Student: The target comes from Drosophila inactivation-no-after-potential D protein, with a kon-tiki peptide. Its sequence is: LEKFNVDLMKKAGKELGLSLSPNEIGCTIADLIQGQYPEIDSKLQRGDIITKFNGDALEGLPFQVCYALFKGANGKVSMEVTRPKPGSGGSGSLVPRLLRRNQYWV

The starting binder is a nanobody, numbered sequentially rather than by an antibody scheme: QVQLVESGGGLVQAGDSLRLSCAASGRAFDSYLMGWFRQAPGKERERVASILVKYDYIDYADSVKGRFTISRDNAKRTLYLQMNTLKPEDTAVYYCAARRPGGGYYWGQGTQVTVSS

In silico complex, binder last:
Amino acid sequence: LEKFNVDLMKKAGKELGLSLSPNEIGCTIADLIQGQYPEIDSKLQRGDIITKFNGDALEGLPFQVCYALFKGANGKVSMEVTRPKPGSGGSGSLVPRLLRRNQYWV
Amino acid sequence: QVQLVESGGGLVQAGDSLRLSCAASGRAFDSYLMGWFRQAPGKERERVASILVKYDYIDYADSVKGRFTISRDNAKRTLYLQMNTLKPEDTAVYYCAARRPGGGYYWGQGTQVTVSS
């Protein structure tokens, strides 16, 4: 597992461009839009797991609570992120997980 | 030292109301997320209501929406669950919960709510 932080200044009315899938570890990035914030474009990718958002632990939270945390934030945003290494979590798994497109973007 | 102490449970008839209280000591009341969970015999513990203190956001399980109301009294450092129009399927042990800073929850010991037909 690789751990890193992403810090940025979020503008009101400008989404982060992340579609999130909450789970027991945190909020996995299910999809993202490039071009919103260079800090996100350069550091985040699909499959990354956000484990803390502005100091608040995210593991095991209901989707609606995670959504509210992200949507309520403006100004300084700090995310702690965990990135699974290739092959580390599912050695030899070739079955792609079909993700339904999430209609909720933050 | 963190403690959560539930009270207000009991035996009631379908259609009745109850108000649960949770006295929170130590850092439990300062949590960014507090809520109520319940566990019926033979079932997994389920979320009933949550209050995200940071943004005054409240979330309810679909099964209790419109019937239950979560609230906080900051002066008394107490979390409440007002349960109206109780049904037999609401029978469970109800737990007060406060989110720990590193993840997971502090739990109370629970209070039994039994709703008879």

Where does it sit?

Tutor: On the target's loop around D56 to P62 and the helix running through Q64, V65, A68, L69 and G72. All structures and outcomes here are predictions, with no binding measurements behind them. Each design is compared with the template, the best design so far.

Student: Take L33V with R99S. The binder's L33, in CDR1, packs on target V65. Its R99, in CDR3, rests against target L61 and E59, forming a salt bridge and a backbone hydrogen bond with the latter.

Tutor: The calculation strongly disfavors the pair and finds no reliable pose. Both side chains shrink and a charge disappears, so either substitution could be responsible.

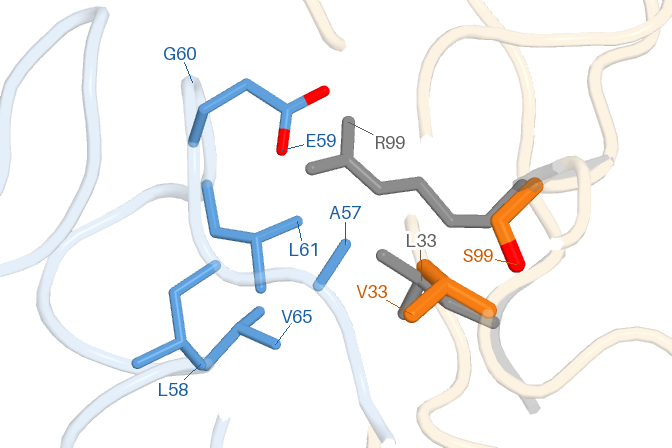
L33V and R99S overlaid on the template's pose near target E59, L61 and V65, with old side chains gray, new ones orange and target residues blue. Each close-up shows one of several predicted models, with close polar atoms joined by dashes; the text follows the consensus of the predictions, so the two can differ.

Student: What about Y32F with R99H? Binder Y32, in CDR1, lies against target D56 and hydrogen-bonds to the backbone of A57.

Tutor: A large predicted loss, again without a dependable pose. Phenylalanine lacks the hydroxyl, and histidine is shorter than arginine and mostly neutral. Either might break the polar links to the target loop.

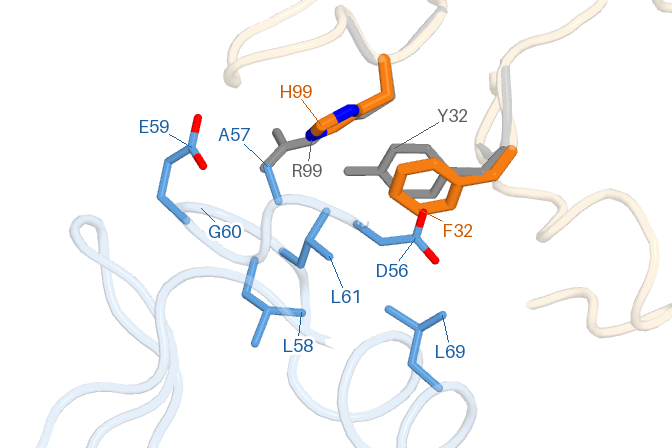
Y32F and R99H overlaid on the template's pose near target D56, A57 and E59.

Student: And P101R? That CDR3 proline only grazes target K52, G55 and A57.

Tutor: It outperforms in silico and becomes the template. R101 forms a salt bridge with target D56, packs on G55, hydrogen-bonds to the N54 backbone and pairs backbones with A57. Binder Y55 also gains a hydrogen bond to the target's G72 backbone. A long, positive side chain seems well suited to this acidic loop and its available backbone groups.

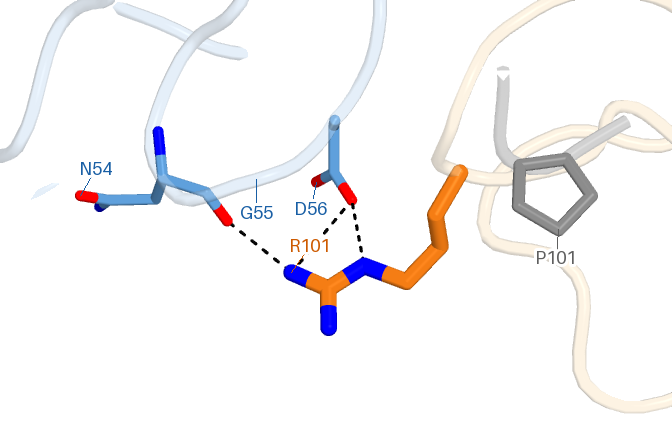
P101R beside target N54, G55 and D56.

Student: Suppose we combine L33I and L52I. Binder L33 contacts target V65, while L52, in CDR2, lies on the same helix at A68 and L69.

Tutor: That is expected to hurt badly, and no convincing pose emerges. Isoleucine is as hydrophobic as leucine but branches nearer the backbone, so shape may matter at one or both positions.

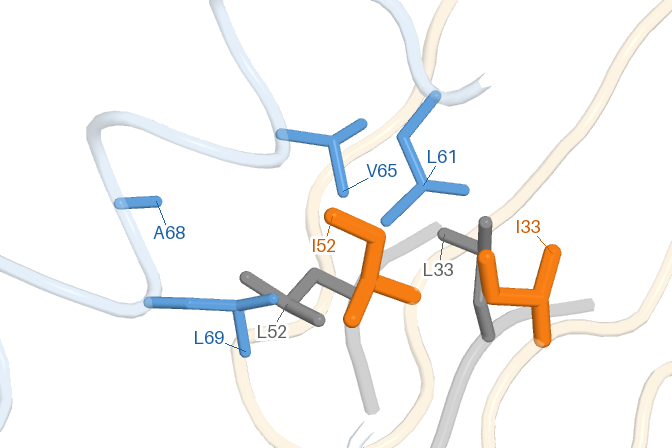
L33I and L52I near target L61, V65, A68 and L69.

Student: How does G102S fare? This CDR3 glycine just brushes target K52 and A57.

Tutor: It is a predicted gain, and joins R101 in the template. Serine touches those residues just as lightly, so the contacts don't explain it. Perhaps it restrains a flexible loop.

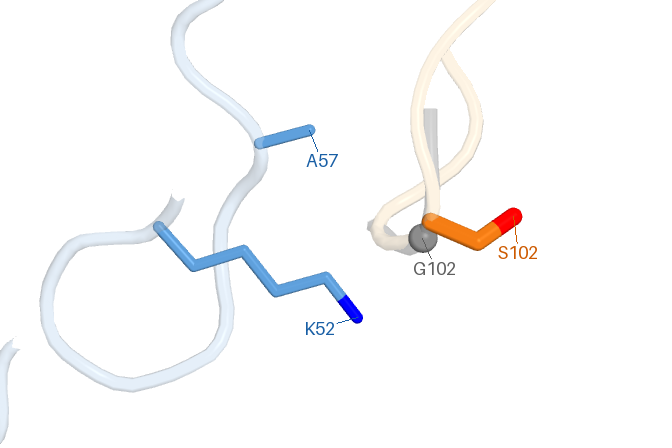
G102S beside target K52 and A57.

Student: What of L33V alone, at the contact with target V65?

Tutor: It is computed to be highly unfavorable, with no trustworthy pose. This substitution is therefore damaging even with R99 intact. Valine may be too short to reach the helix.

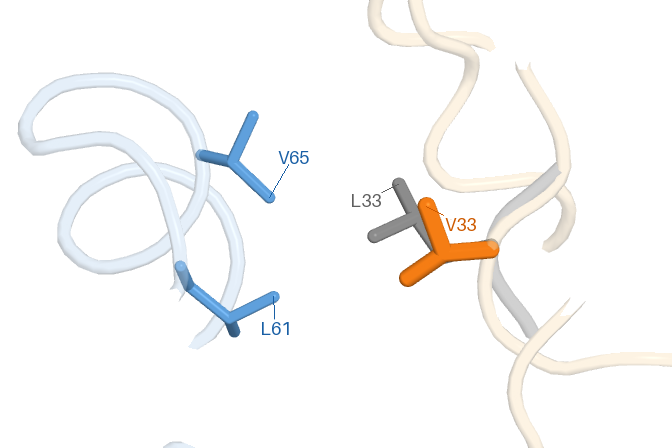
L33V overlaid on the template's pose near target L61 and V65.

Student: Consider Y32K with R101P. Both original residues contact target D56 and A57, and R101 also reaches N54 and G55.

Tutor: The design underperforms by a wide margin in silico. K32 packs on D56 and forms a salt bridge with it, but lacks tyrosine's bond to A57. P101 keeps only the backbone pairing with A57. The new salt bridge apparently cannot cover the combined losses.

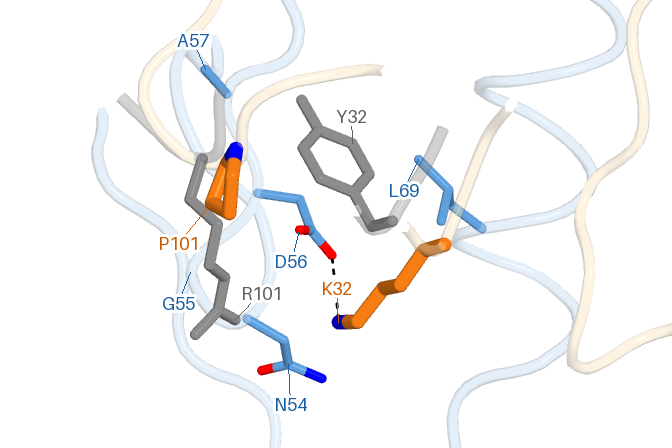
Y32K and R101P near target N54, G55, D56 and A57.

Student: What happens with L52W, where the leucine meets target A68 and L69?

Tutor: A steep predicted loss. W52 packs on V65 instead. Binder Y55, Y57 and R101 pick up contacts, but L33 leaves V65, and Y32 loses both D56 and A57. The bulky ring probably pushes the binder out of position.

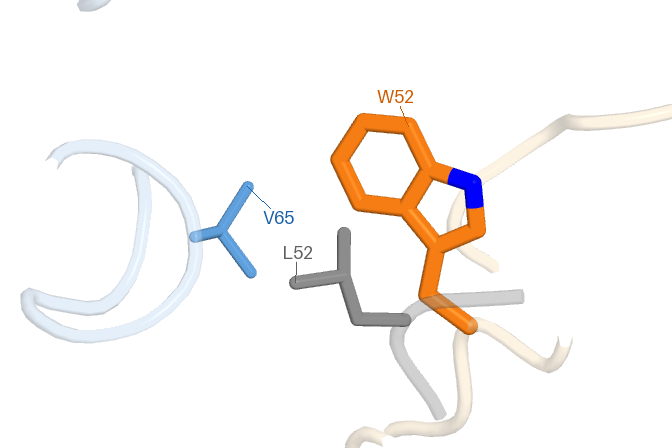
L52W beside target V65, with the old binder laid onto the new pose.

Student: And L52V with Y57F? Alongside L52, the binder's CDR2 residue Y57 lies against target Q64, V65 and A68.

Tutor: The calculation favors this pair, and both enter the template. V52 packs on V65 and L69, F57 keeps Q64 and A68, and binder Y32 now reaches L69. Smaller, nonpolar side chains may settle better against this largely hydrophobic helix face, though neither substitution can take the credit alone.

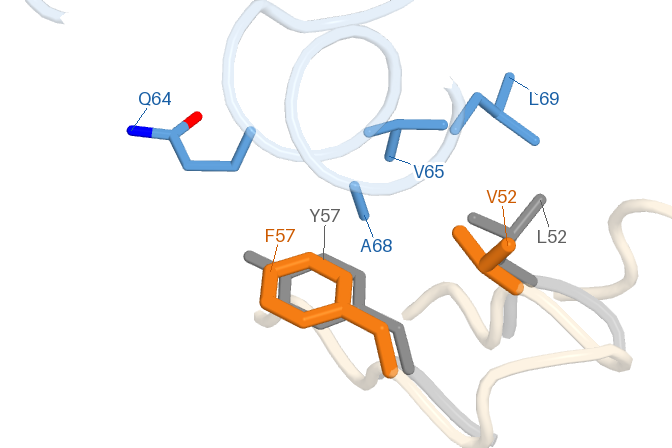
L52V and Y57F against target Q64, V65, A68 and L69.

Student: What does Y32N do? The tyrosine now packs on target D56 and L69 while bonding to the A57 backbone.

Tutor: It is expected to hurt considerably. N32 only hydrogen-bonds to D56, and binder V52 loses L69. New contacts from binder D59 to target Q64, and from R99 to the A57 backbone, don't compensate. Asparagine seems too small to span loop and helix as tyrosine does.

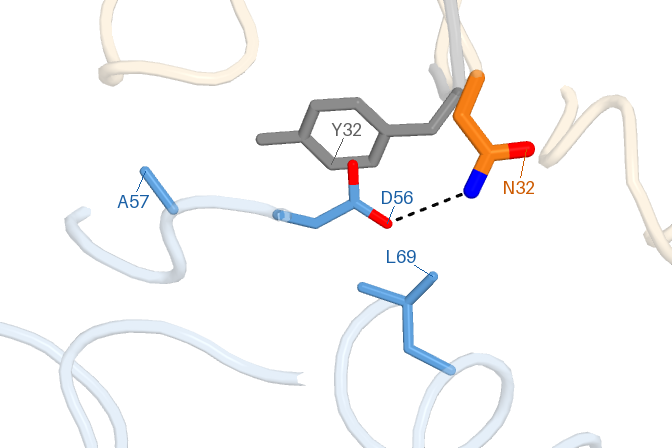
Y32N near target D56, A57 and L69.

Student: How about G104D? The backbone of this CDR3 glycine hydrogen-bonds to target E59.

Tutor: That is heavily disfavored by the calculation. D104 makes no lasting target contact, and binder Y55 loses its bond to G72. A side chain may disturb the close backbone approach, and a negative charge near E59 could add repulsion.

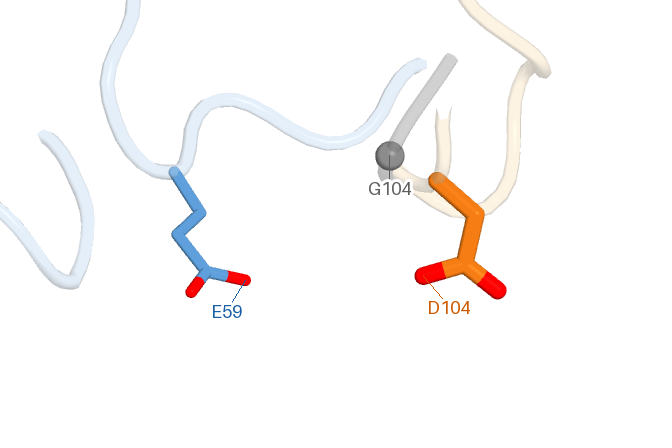
G104D beside target E59.

Student: Then L33F, replacing the leucine on target V65?

Tutor: It underperforms badly in silico. F33 still packs on V65, and binder D59 gains a contact with Q64, so the contacts offer no clear explanation. Since valine also fares poorly, I infer that this spot needs leucine's particular size and shape.

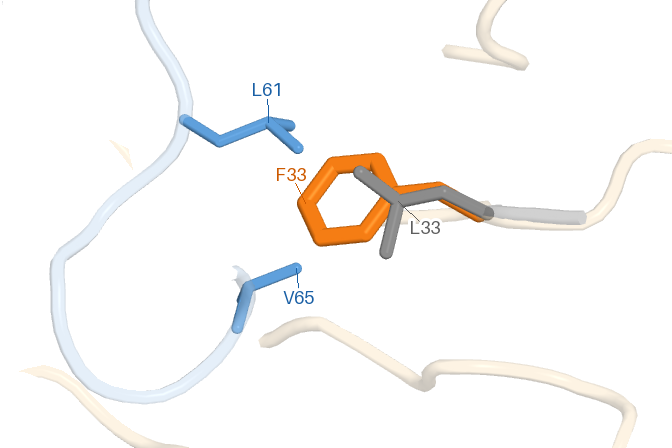
L33F near target L61 and V65.

Student: And G104T, at the glycine whose backbone bonds to target E59?

Tutor: The predicted loss is large, and the pose is uncertain. Threonine is neutral, so charge alone cannot account for both results here. More likely the position needs glycine's compactness or backbone freedom.

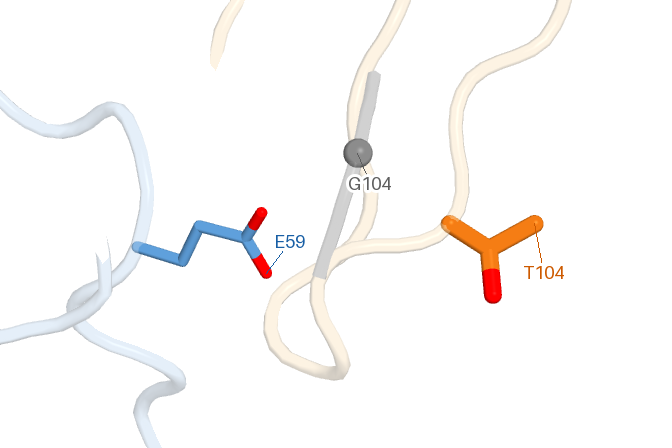
G104T beside target E59.

Student: What about F57Y with Y105K? Binder F57 packs on target Q64 and A68, while Y105, in CDR3, has only a glancing contact with L61.

Tutor: Together they are computed to be very unfavorable, leaving no reliable pose. Earlier templates dock with tyrosine at 57, which casts suspicion on Y105K, but its effect isn't isolated.

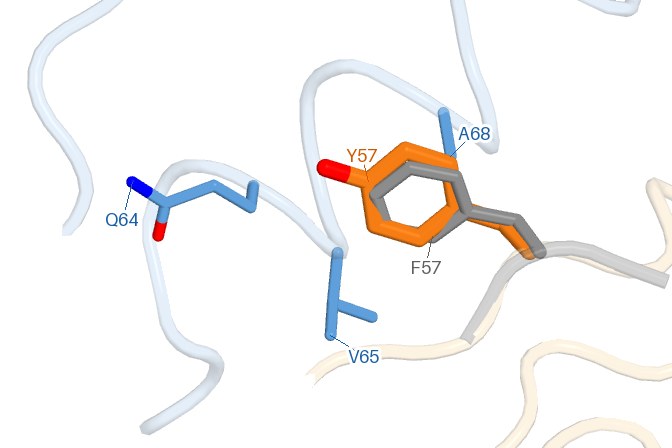
F57Y overlaid on the template's pose near target Q64, V65 and A68.

Student: Suppose Y32N comes with R101P. Y32 touches target D56, A57 and L69, and R101 engages the loop from N54 to A57.

Tutor: The design falls far short of the template in silico. N32 packs on D56 and hydrogen-bonds to it, while P101 makes only a backbone hydrogen bond to target K52. Binder L33, D59 and R99 gain contacts with target L61, Q64 and A57, respectively. Those seem poor replacements for the tyrosine's reach and the arginine's salt bridge.

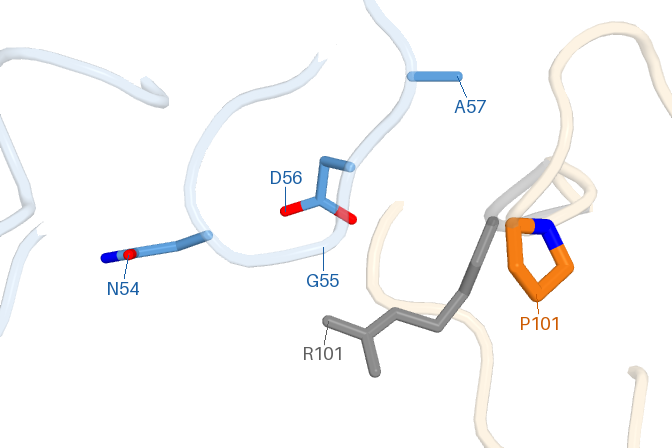
R101P near target N54, G55, D56 and A57.

Student: And D59H with R101M? Binder D59, in CDR2, hardly meets target Q64, whereas R101 holds the salt bridge to D56 and its neighboring loop contacts.

Tutor: A major predicted loss, with no credible pose. Methionine is long but offers neither arginine's charge nor its hydrogen-bond donors. That is a plausible cause, although D59H may contribute.

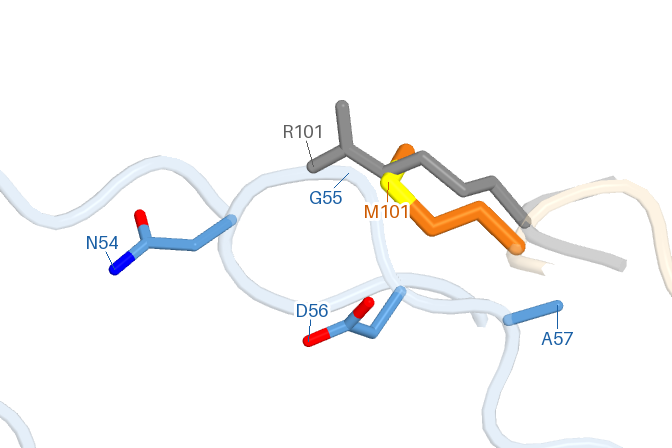
R101M near target N54, G55, D56 and A57.

Student: Which design is best overall?

Tutor: The one carrying L52V, Y57F, P101R and G102S. It far outperforms the start in silico, and its interface is predicted with confidence. Its sequence is: QVQLVESGGGLVQAGDSLRLSCAASGRAFDSYLMGWFRQAPGKERERVASIVVKYDFIDYADSVKGRFTISRDNAKRTLYLQMNTLKPEDTAVYYCAARRRSGGYYWGQGTQVTVSS

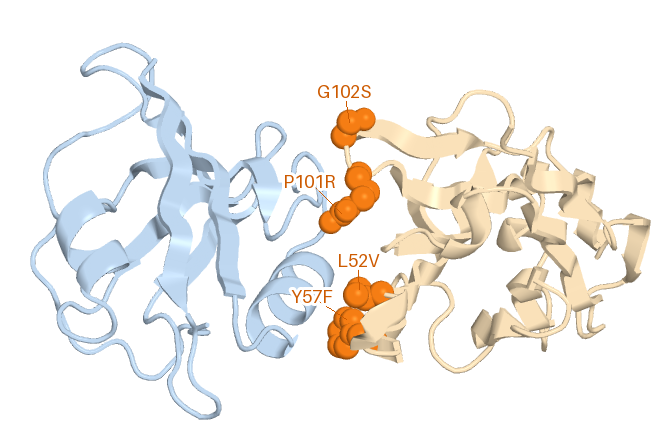
The final complex, with the target pale blue, the binder pale orange and side chains that differ from the start as orange spheres.

Student: So what does this target want from a binder?

Tutor: Against the target's acidic loop, the predictions favor long, positive side chains: R101 for D56 and R99 for E59, each also bonding to the backbone. R99 is only replaced alongside other substitutions, so its case is less direct. They also favor glycine at binder position 104, next to E59, and serine over glycine at 102. Binder Y32 links loop and helix, with a ring for packing and a hydroxyl for hydrogen bonding.

Against the helix, they favor closely fitted hydrophobic groups: L33 on target V65, V52 on V65 and L69, and F57 on Q64 and A68. Binder Y55 packs on A68, L69 and G72 and bonds to the backbone of G72 and A73, while framework R47 rests on P62, though neither is varied here.

The predictions argue against resizing L33, putting tryptophan at 52, adding a side chain at 104, or giving up Y32 or either CDR3 arginine.